Design review: a nanobody against a bacterial HI0074-family protein

The target is a nucleotidyltransferase substrate binding protein of the HI0074 family, from bacteria.

Target sequence: MIDPIPRWAYRFDNYHRALILLEEAINLDRPLSQLEKEGLIQRFEYTMELAWKTLKDYLESEGLVLEPITPRTIIRSAFEARIIHQGDTWQQALDARNRMAHTYNLATFERVLTEIRDHYFTAFKELDEFLAPRRLEIDPP

Starting nanobody, with residues counted straight along the chain: EVQLVESGGGLVQTGDSLRLSCAASGSRFDVLEEAWFRQAPGKQRELVARVTSPRWFDYADFAKVRFTISRDTAKQTVYLQMSSLRPEDTAVYYCAVHVNFRSYWGQGTQVTVSS

The predicted pose of the binder on its target:
Amino acid sequence: MIDPIPRWAYRFDNYHRALILLEEAINLDRPLSQLEKEGLIQRFEYTMELAWKTLKDYLESEGLVLEPITPRTIIRSAFEARIIHQGDTWQQALDARNRMAHTYNLATFERVLTEIRDHYFTAFKELDEFLAPRRLEIDPP
Amino acid sequence: EVQLVESGGGLVQTGDSLRLSCAASGSRFDVLEEAWFRQAPGKQRELVARVTSPRWFDYADFAKVRFTISRDTAKQTVYLQMSSLRPEDTAVYYCAVHVNFRSYWGQGTQVTVSS
């Protein structure tokens, strides 16, 4: 039996869907309710999780041995492999995700929302632009 | 299953314009992106343009100024408008769609640009 879809491609499909939903939240043309802000942060956290797991699966598919397997080491390896280019932004995104998992300080919350809109979403989109053509090639004619 | 049929290719002269069409049929419940690729003789297949859901556009450097991807959702058709064609644009052009966790490809349409 041939496996028609490698794991990184499956994770990428979910990453792409999560990224679309995150973009819809950041582009609402109105003030967000508190529930909507919490939803946006939750979507950011989910997207970040999918990003580093997709990168892990992709790097392994390219033959890299990844140790230790942590979000930080995976992001570093992806930067070194020239898959992502905004290494500092990605590390800051990981820091933001970790802070939001444990802290609901109002000032921190609003700062992270701004950082997602201004910096992190662009970095996530660049990863999508790298992987999408490669995803399409998995089921060639 | 999705089937794609490209059309609109042919022999044209340097400087001409050409519009490629890609008609889709079959199940299209969750189209995530649509794209055009090309492959010249002896070269690797390369992305020309893609549009994603929601309507993000991405173009290869050679296509950014001269080519435009668009879609007509009602007709389930994706277009590639090519202008200012050059001999180096000579290639087989393929459309591709990503839907239902699968990528589907058309048979390709030949574009030949003479000097």

All structures here, and every statement about how well a variant binds, come from a structure prediction model; none has been measured in a laboratory.

1. With F101L in place, predicted binding falls. Position 101 is in CDR3 of the binder, and the swap trades an aromatic ring for a smaller, branched aliphatic side chain. The model cannot settle on a reliable placement for either version, so there are no trustworthy contacts to compare. The loss of the ring is a plausible reason, but only an inference from the chemistry. The starting design remains the parent, with F101 intact.

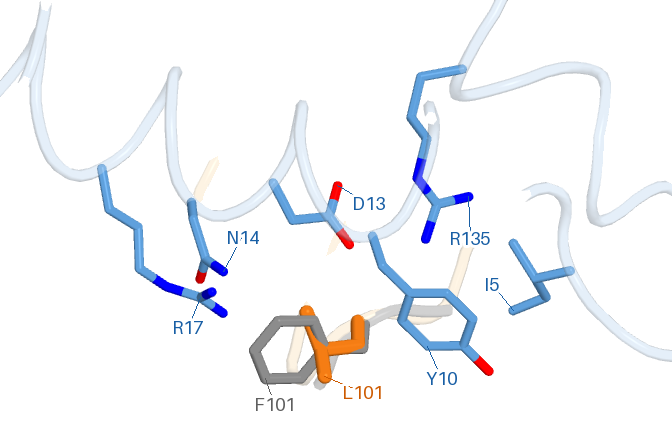
Close-up of F101L, with the old side chain in gray, the new one in orange and target residues I5, Y10, D13, N14, R17 and R135 in blue. Only one of the repeated predictions is pictured each time, with dashes for its possible hydrogen bonds; the description keeps to bonds found in a majority of the models.

2. Expected affinity of the binder for the target following F101I, with the parent as reference, decreases. This is the same CDR3 position with another aliphatic residue, branched closer to the backbone than leucine. Again neither parent nor variant is placed dependably, so the contacts explain nothing. Leucine and isoleucine differ in shape but both lack an aromatic ring, which fits the idea that the ring matters here. F101 stays, and the parent is unchanged.

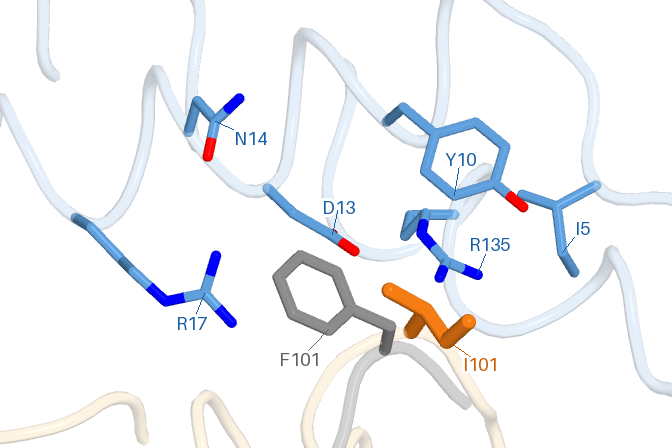
Close-up of F101I, with target residues I5, Y10, D13, N14, R17 and R135.

3. In silico, the W56Y variant's affinity declines relative to the parent. W56 belongs to CDR2. Tyrosine is also aromatic, but its single ring offers less surface than tryptophan's fused pair, and it carries a hydroxyl group. The model gives no dependable placement before or after the swap, so the contacts cannot say what is lost. The smaller aromatic surface is a reasonable suspect. The starting design is still the parent.

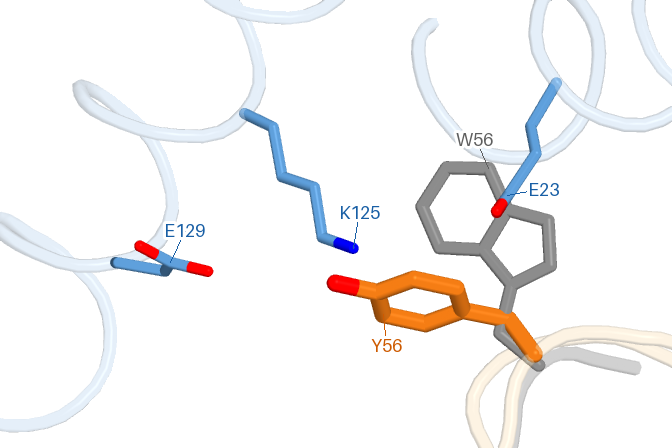
Close-up of W56Y, the old binder laid onto the new pose, with target residues E23, K125 and E129.

4. With E33D in place, predicted binding rises by a large margin. Residue 33 is in CDR1, and the swap keeps the negative charge while shortening the side chain by one carbon. The parent has no trustworthy placement; the variant does, and in it D33 hydrogen-bonds to the target's H16 and lies against it. The shorter acid may simply fit this spot better, though without a reliable earlier pose that is only an inference. This variant becomes the parent, so E33D is carried forward.

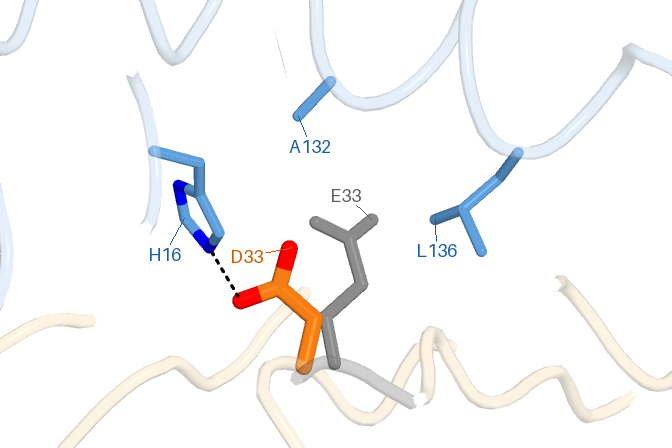
Close-up of E33D, with target residues H16, A132 and L136.

5. Computed affinity of the binder for the target following R102Y, with the parent as reference, decreases sharply. R102 is in CDR3, where it only grazes the target's R135. Tyrosine makes an equally light contact with R135 and adds another with D139. Such small changes do not account for so large a drop. What clearly disappears is a positive charge, which may matter beyond the contacts seen, but that remains a guess. R102 is kept, and the parent is still the E33D design.

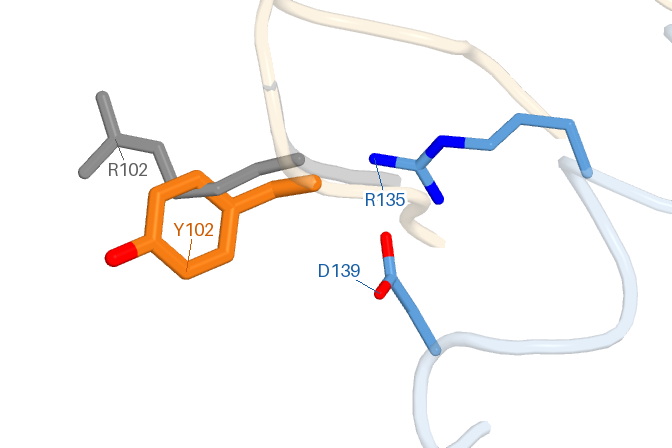
Close-up of R102Y, with target residues R135 and D139.

6. In silico, the S53W variant's affinity declines steeply relative to the parent. S53 sits in CDR2 and hydrogen-bonds to E23 on the target. Tryptophan is far larger, and with it the model no longer finds a dependable placement, so the serine's bond has no visible replacement. The likely trouble is bulk: a small polar side chain gives way to one of the largest available. The parent keeps S53.

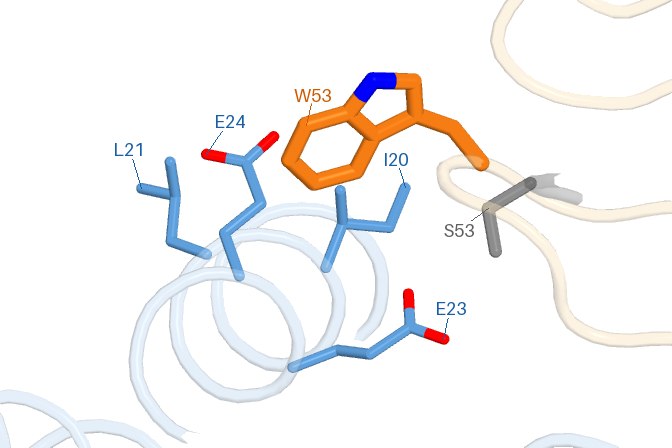
Close-up of S53W, the variant laid onto the earlier design's pose, with target residues I20, L21, E23 and E24.

7. With T52D in place, predicted binding falls a long way. T52 is next to S53 in CDR2, and in the parent it rests against the target's I20. Aspartate is similar in size to threonine but carries a full negative charge, and the variant loses its reliable placement altogether. A charged group is a poor partner for a hydrophobic side chain like isoleucine's, which is the simplest reading of the loss. T52 stays in the parent.

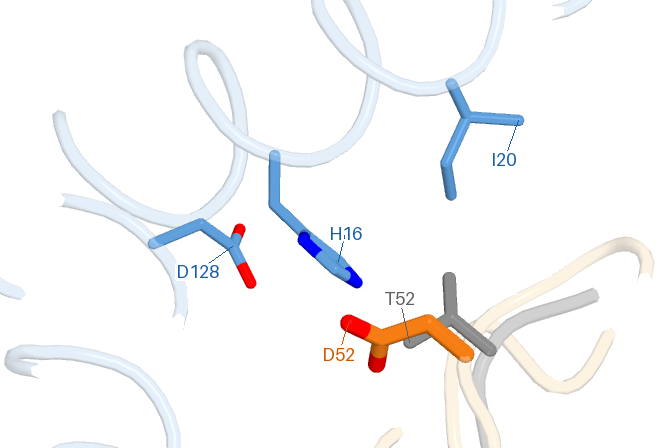
Close-up of T52D, the variant laid onto the earlier design's pose, with target residues H16, I20 and D128.

8. Modelled affinity of the binder for the target following S53D, with the parent as reference, decreases greatly. The parent's S53 hydrogen-bonds to E23. Aspartate is much closer to serine in size than tryptophan is, yet the dependable placement is lost again. Here charge is the better suspect, since an acid would face the acidic E23. S53W and S53D thus seem to fail for different reasons, while both give up serine's small, neutral hydroxyl. The parent still carries S53.

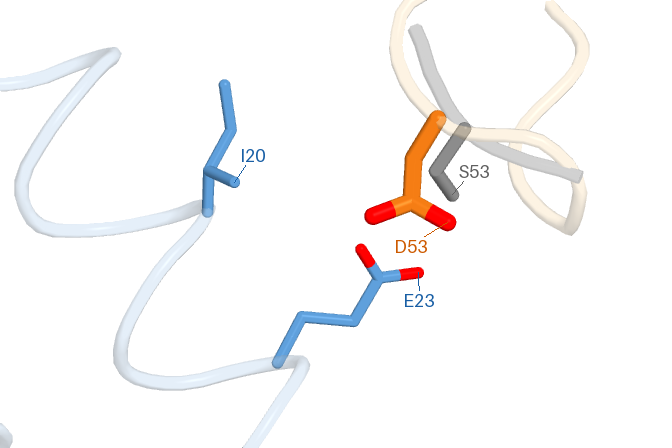
Close-up of S53D, the variant laid onto the earlier design's pose, with target residues I20 and E23.

9. In silico, the H98L variant's affinity improves over the parent. H98 is in CDR3 and hydrogen-bonds to the target's D13. Leucine cannot make that bond; it nestles against D13 and R135 instead. Contacts around H16 also change: D33 no longer bonds to or touches it, while the backbone of the binder's L32 now hydrogen-bonds to it. The gain may come from leucine's more hydrophobic side chain, but the rearrangement in CDR1 could contribute too. This variant is the new parent, carrying E33D and H98L.

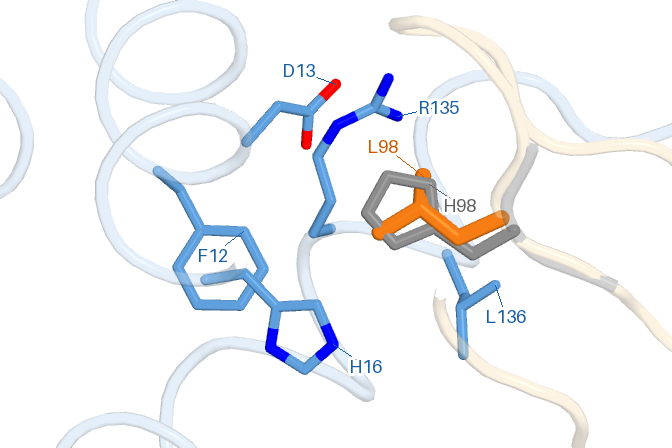
Close-up of H98L, with target residues F12, D13, H16, R135 and L136.

10. With R28L in place, predicted binding stays level. R28 is in CDR1 and has no lasting contact with the target; nor does the leucine that replaces it. Elsewhere, W56 now also touches H16, and S103 picks up a hydrogen bond to D139, but neither shows up as a predicted gain. Removing a positive charge costs little here, probably because that charge has no partner on the target. The parent does not change, and R28 remains.

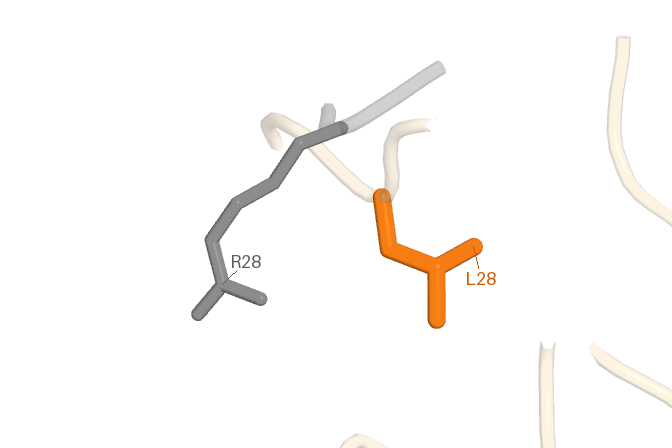
Close-up of R28L, where no target residue is close enough to be drawn.

11. Expected affinity of the binder for the target following D30E, with the parent as reference, is maintained. D30 lies in CDR1 without a lasting target contact. Glutamate has the same charge on a side chain one carbon longer, and it forms a salt bridge with the target's R17. The extra length plausibly lets it reach, yet the new bridge brings no predicted benefit, and the contacts do not show why. The parent goes on with D30.

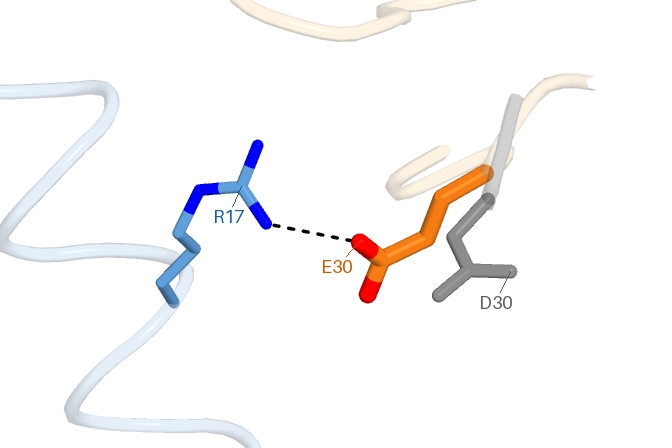
Close-up of D30E, with target residue R17.

12. In silico, the W56D variant's affinity declines severely relative to the parent. W56 now has a clear role: it lies across L19, E23, K125 and D128 of the target and hydrogen-bonds to E129. With aspartate, the dependable placement disappears. The swap removes a broad aromatic surface and puts a negative charge among the acidic E23, D128 and E129, so lost contact and repulsion are both likely causes. W56Y, which adds no charge, also fares worse, which suggests that the surface itself counts. The parent retains W56.

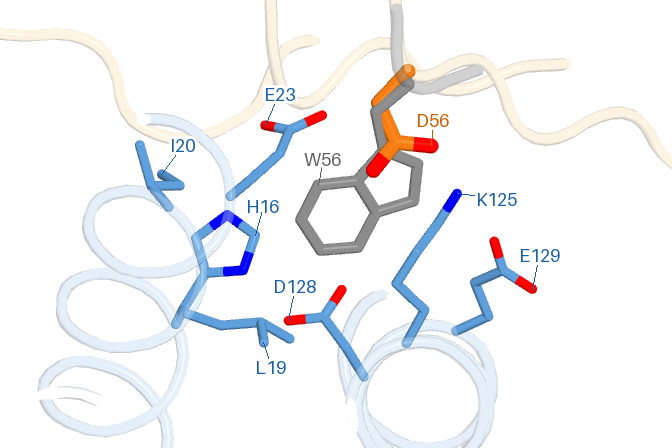
Close-up of W56D, the variant laid onto the earlier design's pose, with target residues H16, L19, I20, E23, K125, D128 and E129.

13. With L32F in place, predicted binding falls heavily. In the parent, this CDR1 residue lies against the target's R17, and its backbone hydrogen-bonds to H16. Phenylalanine touches both H16 and R17, but the backbone bond is gone. More side-chain contact is therefore not enough to hold the prediction up. The larger ring may push the loop out of the position that the bond needs, though this is an inference. L32 stays in the parent.

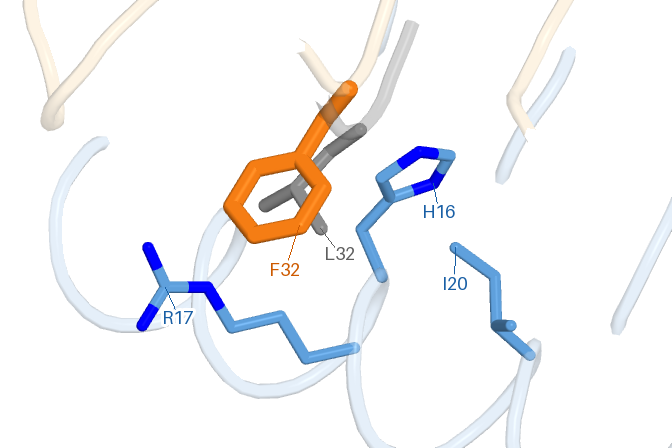
Close-up of L32F, with target residues H16, R17 and I20.

14. Computed affinity of the binder for the target following R102V, with the parent as reference, decreases. R102 brushes lightly against I2, D13, R135 and D139. Valine settles against P140 instead, and elsewhere the binder's D30 gains a salt bridge with R17. Neither new contact rescues the prediction. As with R102Y, the swap removes a positive charge, here one near the acidic D13 and D139, and that may be the shared cause. R102 remains in the parent.

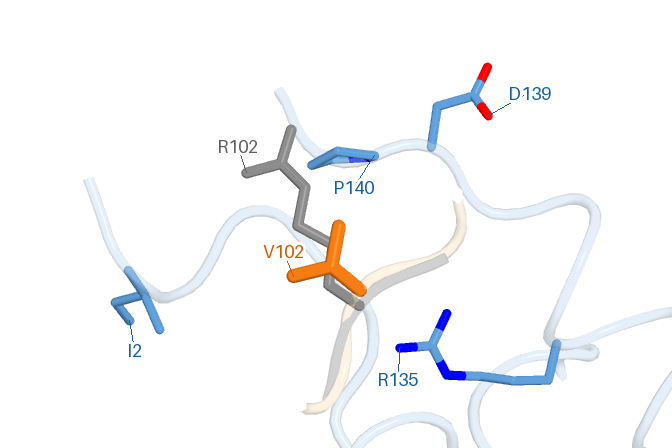
Close-up of R102V, with target residues I2, R135, D139 and P140.

15. In silico, the S103L variant's affinity declines drastically relative to the parent. S103, in CDR3, is tied closely to the target: its side chain hydrogen-bonds to the backbone of L136 and D139, its own backbone bonds to D139, and it rests against L136. With leucine there is no dependable placement. Leucine's side chain cannot hydrogen-bond and is bulkier, so the loss of serine's polar contacts is a natural explanation. The parent keeps S103.

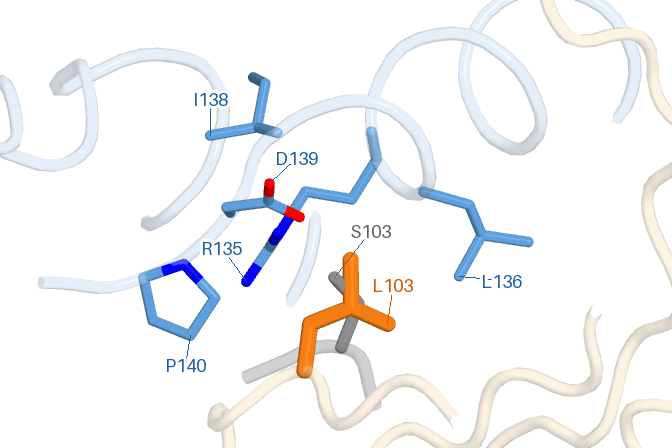
Close-up of S103L, with target residues R135, L136, I138, D139 and P140.

16. With T52V in place, predicted binding rises. The CDR2 threonine touches the target's H16 and I20, and valine touches the same residues. The two side chains are nearly the same size; the swap replaces a hydroxyl with a methyl group. Because the contacts do not change, they cannot explain the gain by themselves, but a more hydrophobic side chain should suit I20 better. That also agrees with the poor showing of T52D. This variant becomes the parent, carrying E33D, H98L and T52V.

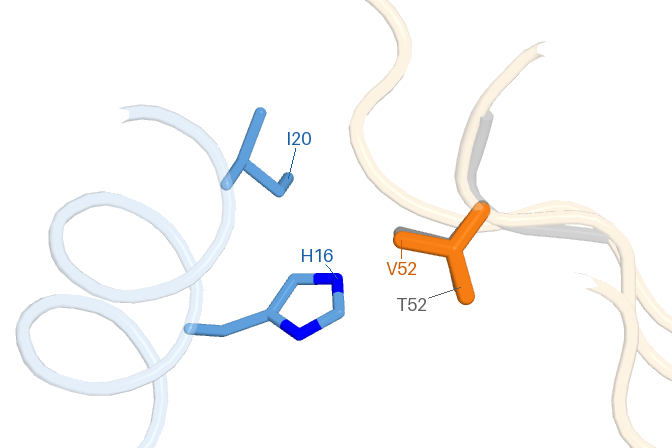
Close-up of T52V, with target residues H16 and I20.

17. Modelled affinity of the binder for the target following D30E, with the parent as reference, is maintained. This is the earlier CDR1 swap, now made alongside V52. D30 again has no lasting contact, and this time glutamate merely skims R17 rather than forming a salt bridge. The level result suits so slight a change in contact. The parent keeps D30.

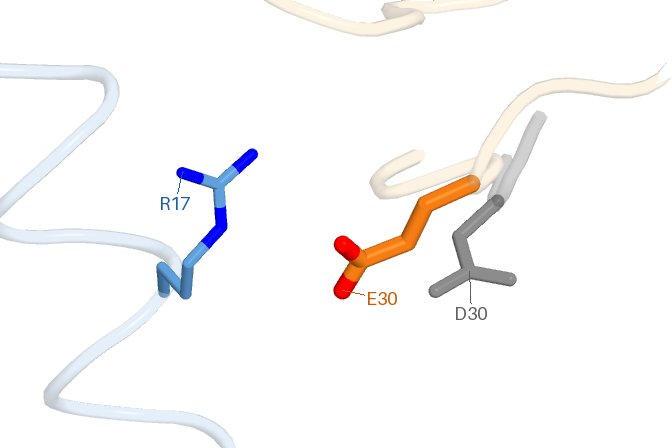
Close-up of D30E, with target residue R17.

The best design overall is therefore the parent carrying E33D, H98L and T52V, which is predicted to bind far better than the starting nanobody.

Final nanobody: EVQLVESGGGLVQTGDSLRLSCAASGSRFDVLDEAWFRQAPGKQRELVARVVSPRWFDYADFAKVRFTISRDTAKQTVYLQMSSLRPEDTAVYYCAVLVNFRSYWGQGTQVTVSS

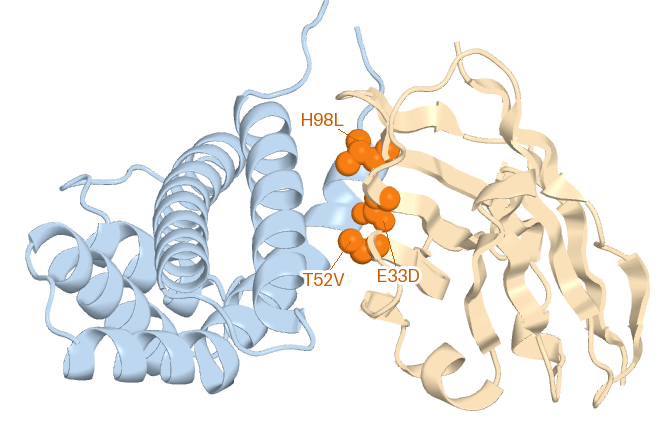
The whole final complex, with the target in pale blue, the binder in pale orange and the side chains that differ from the start as orange spheres.

What the predictions favor for this target is a binder that pairs hydrophobic and aromatic surface with small, well-placed polar groups. In CDR2, position 56 calls for tryptophan, which covers L19, E23, K125 and D128 and bonds to E129; tyrosine and aspartate both do worse. Position 52 favors a compact hydrophobic side chain against H16 and I20, with valine ahead of threonine and aspartate far behind. Position 53 wants serine, small and neutral, bonding to E23.

In CDR3, serine at 103 anchors the binder to the target backbone around L136 and I138, and leucine is no substitute. Position 101 favors phenylalanine, which in the final model lies against D13 and N14 while its backbone bonds to R135. Leucine at 98 is preferred to histidine, the only alternative tried. Arginine at 102 is worth keeping, although its light contacts leave the reason uncertain.

In CDR1, leucine at 32 is favored over phenylalanine. Aspartate at 33 is strongly favored over glutamate, but its bond to H16 does not persist and it ends up near the acidic D128, so the cause remains open. Positions 28 and 30 tolerate the swaps tried and offer little leverage.

Some contacts in the final model were never varied: R50 bridges to D128, R45 bridges to E137, R55 bonds to the backbone of N27, F37 and L47 rest against P133, and W105 bonds to the backbone of L136. They are reasonable to preserve, but their value is untested even in prediction. D58 sits near E129 with the same charge, which makes it a sensible position to examine.

Above all, the predictions advise against new acids in CDR2 facing E23, I20 or the D128 and E129 patch, and against bulk where a small serine already fits. An added contact is not a gain in itself, as L32F and D30E both show.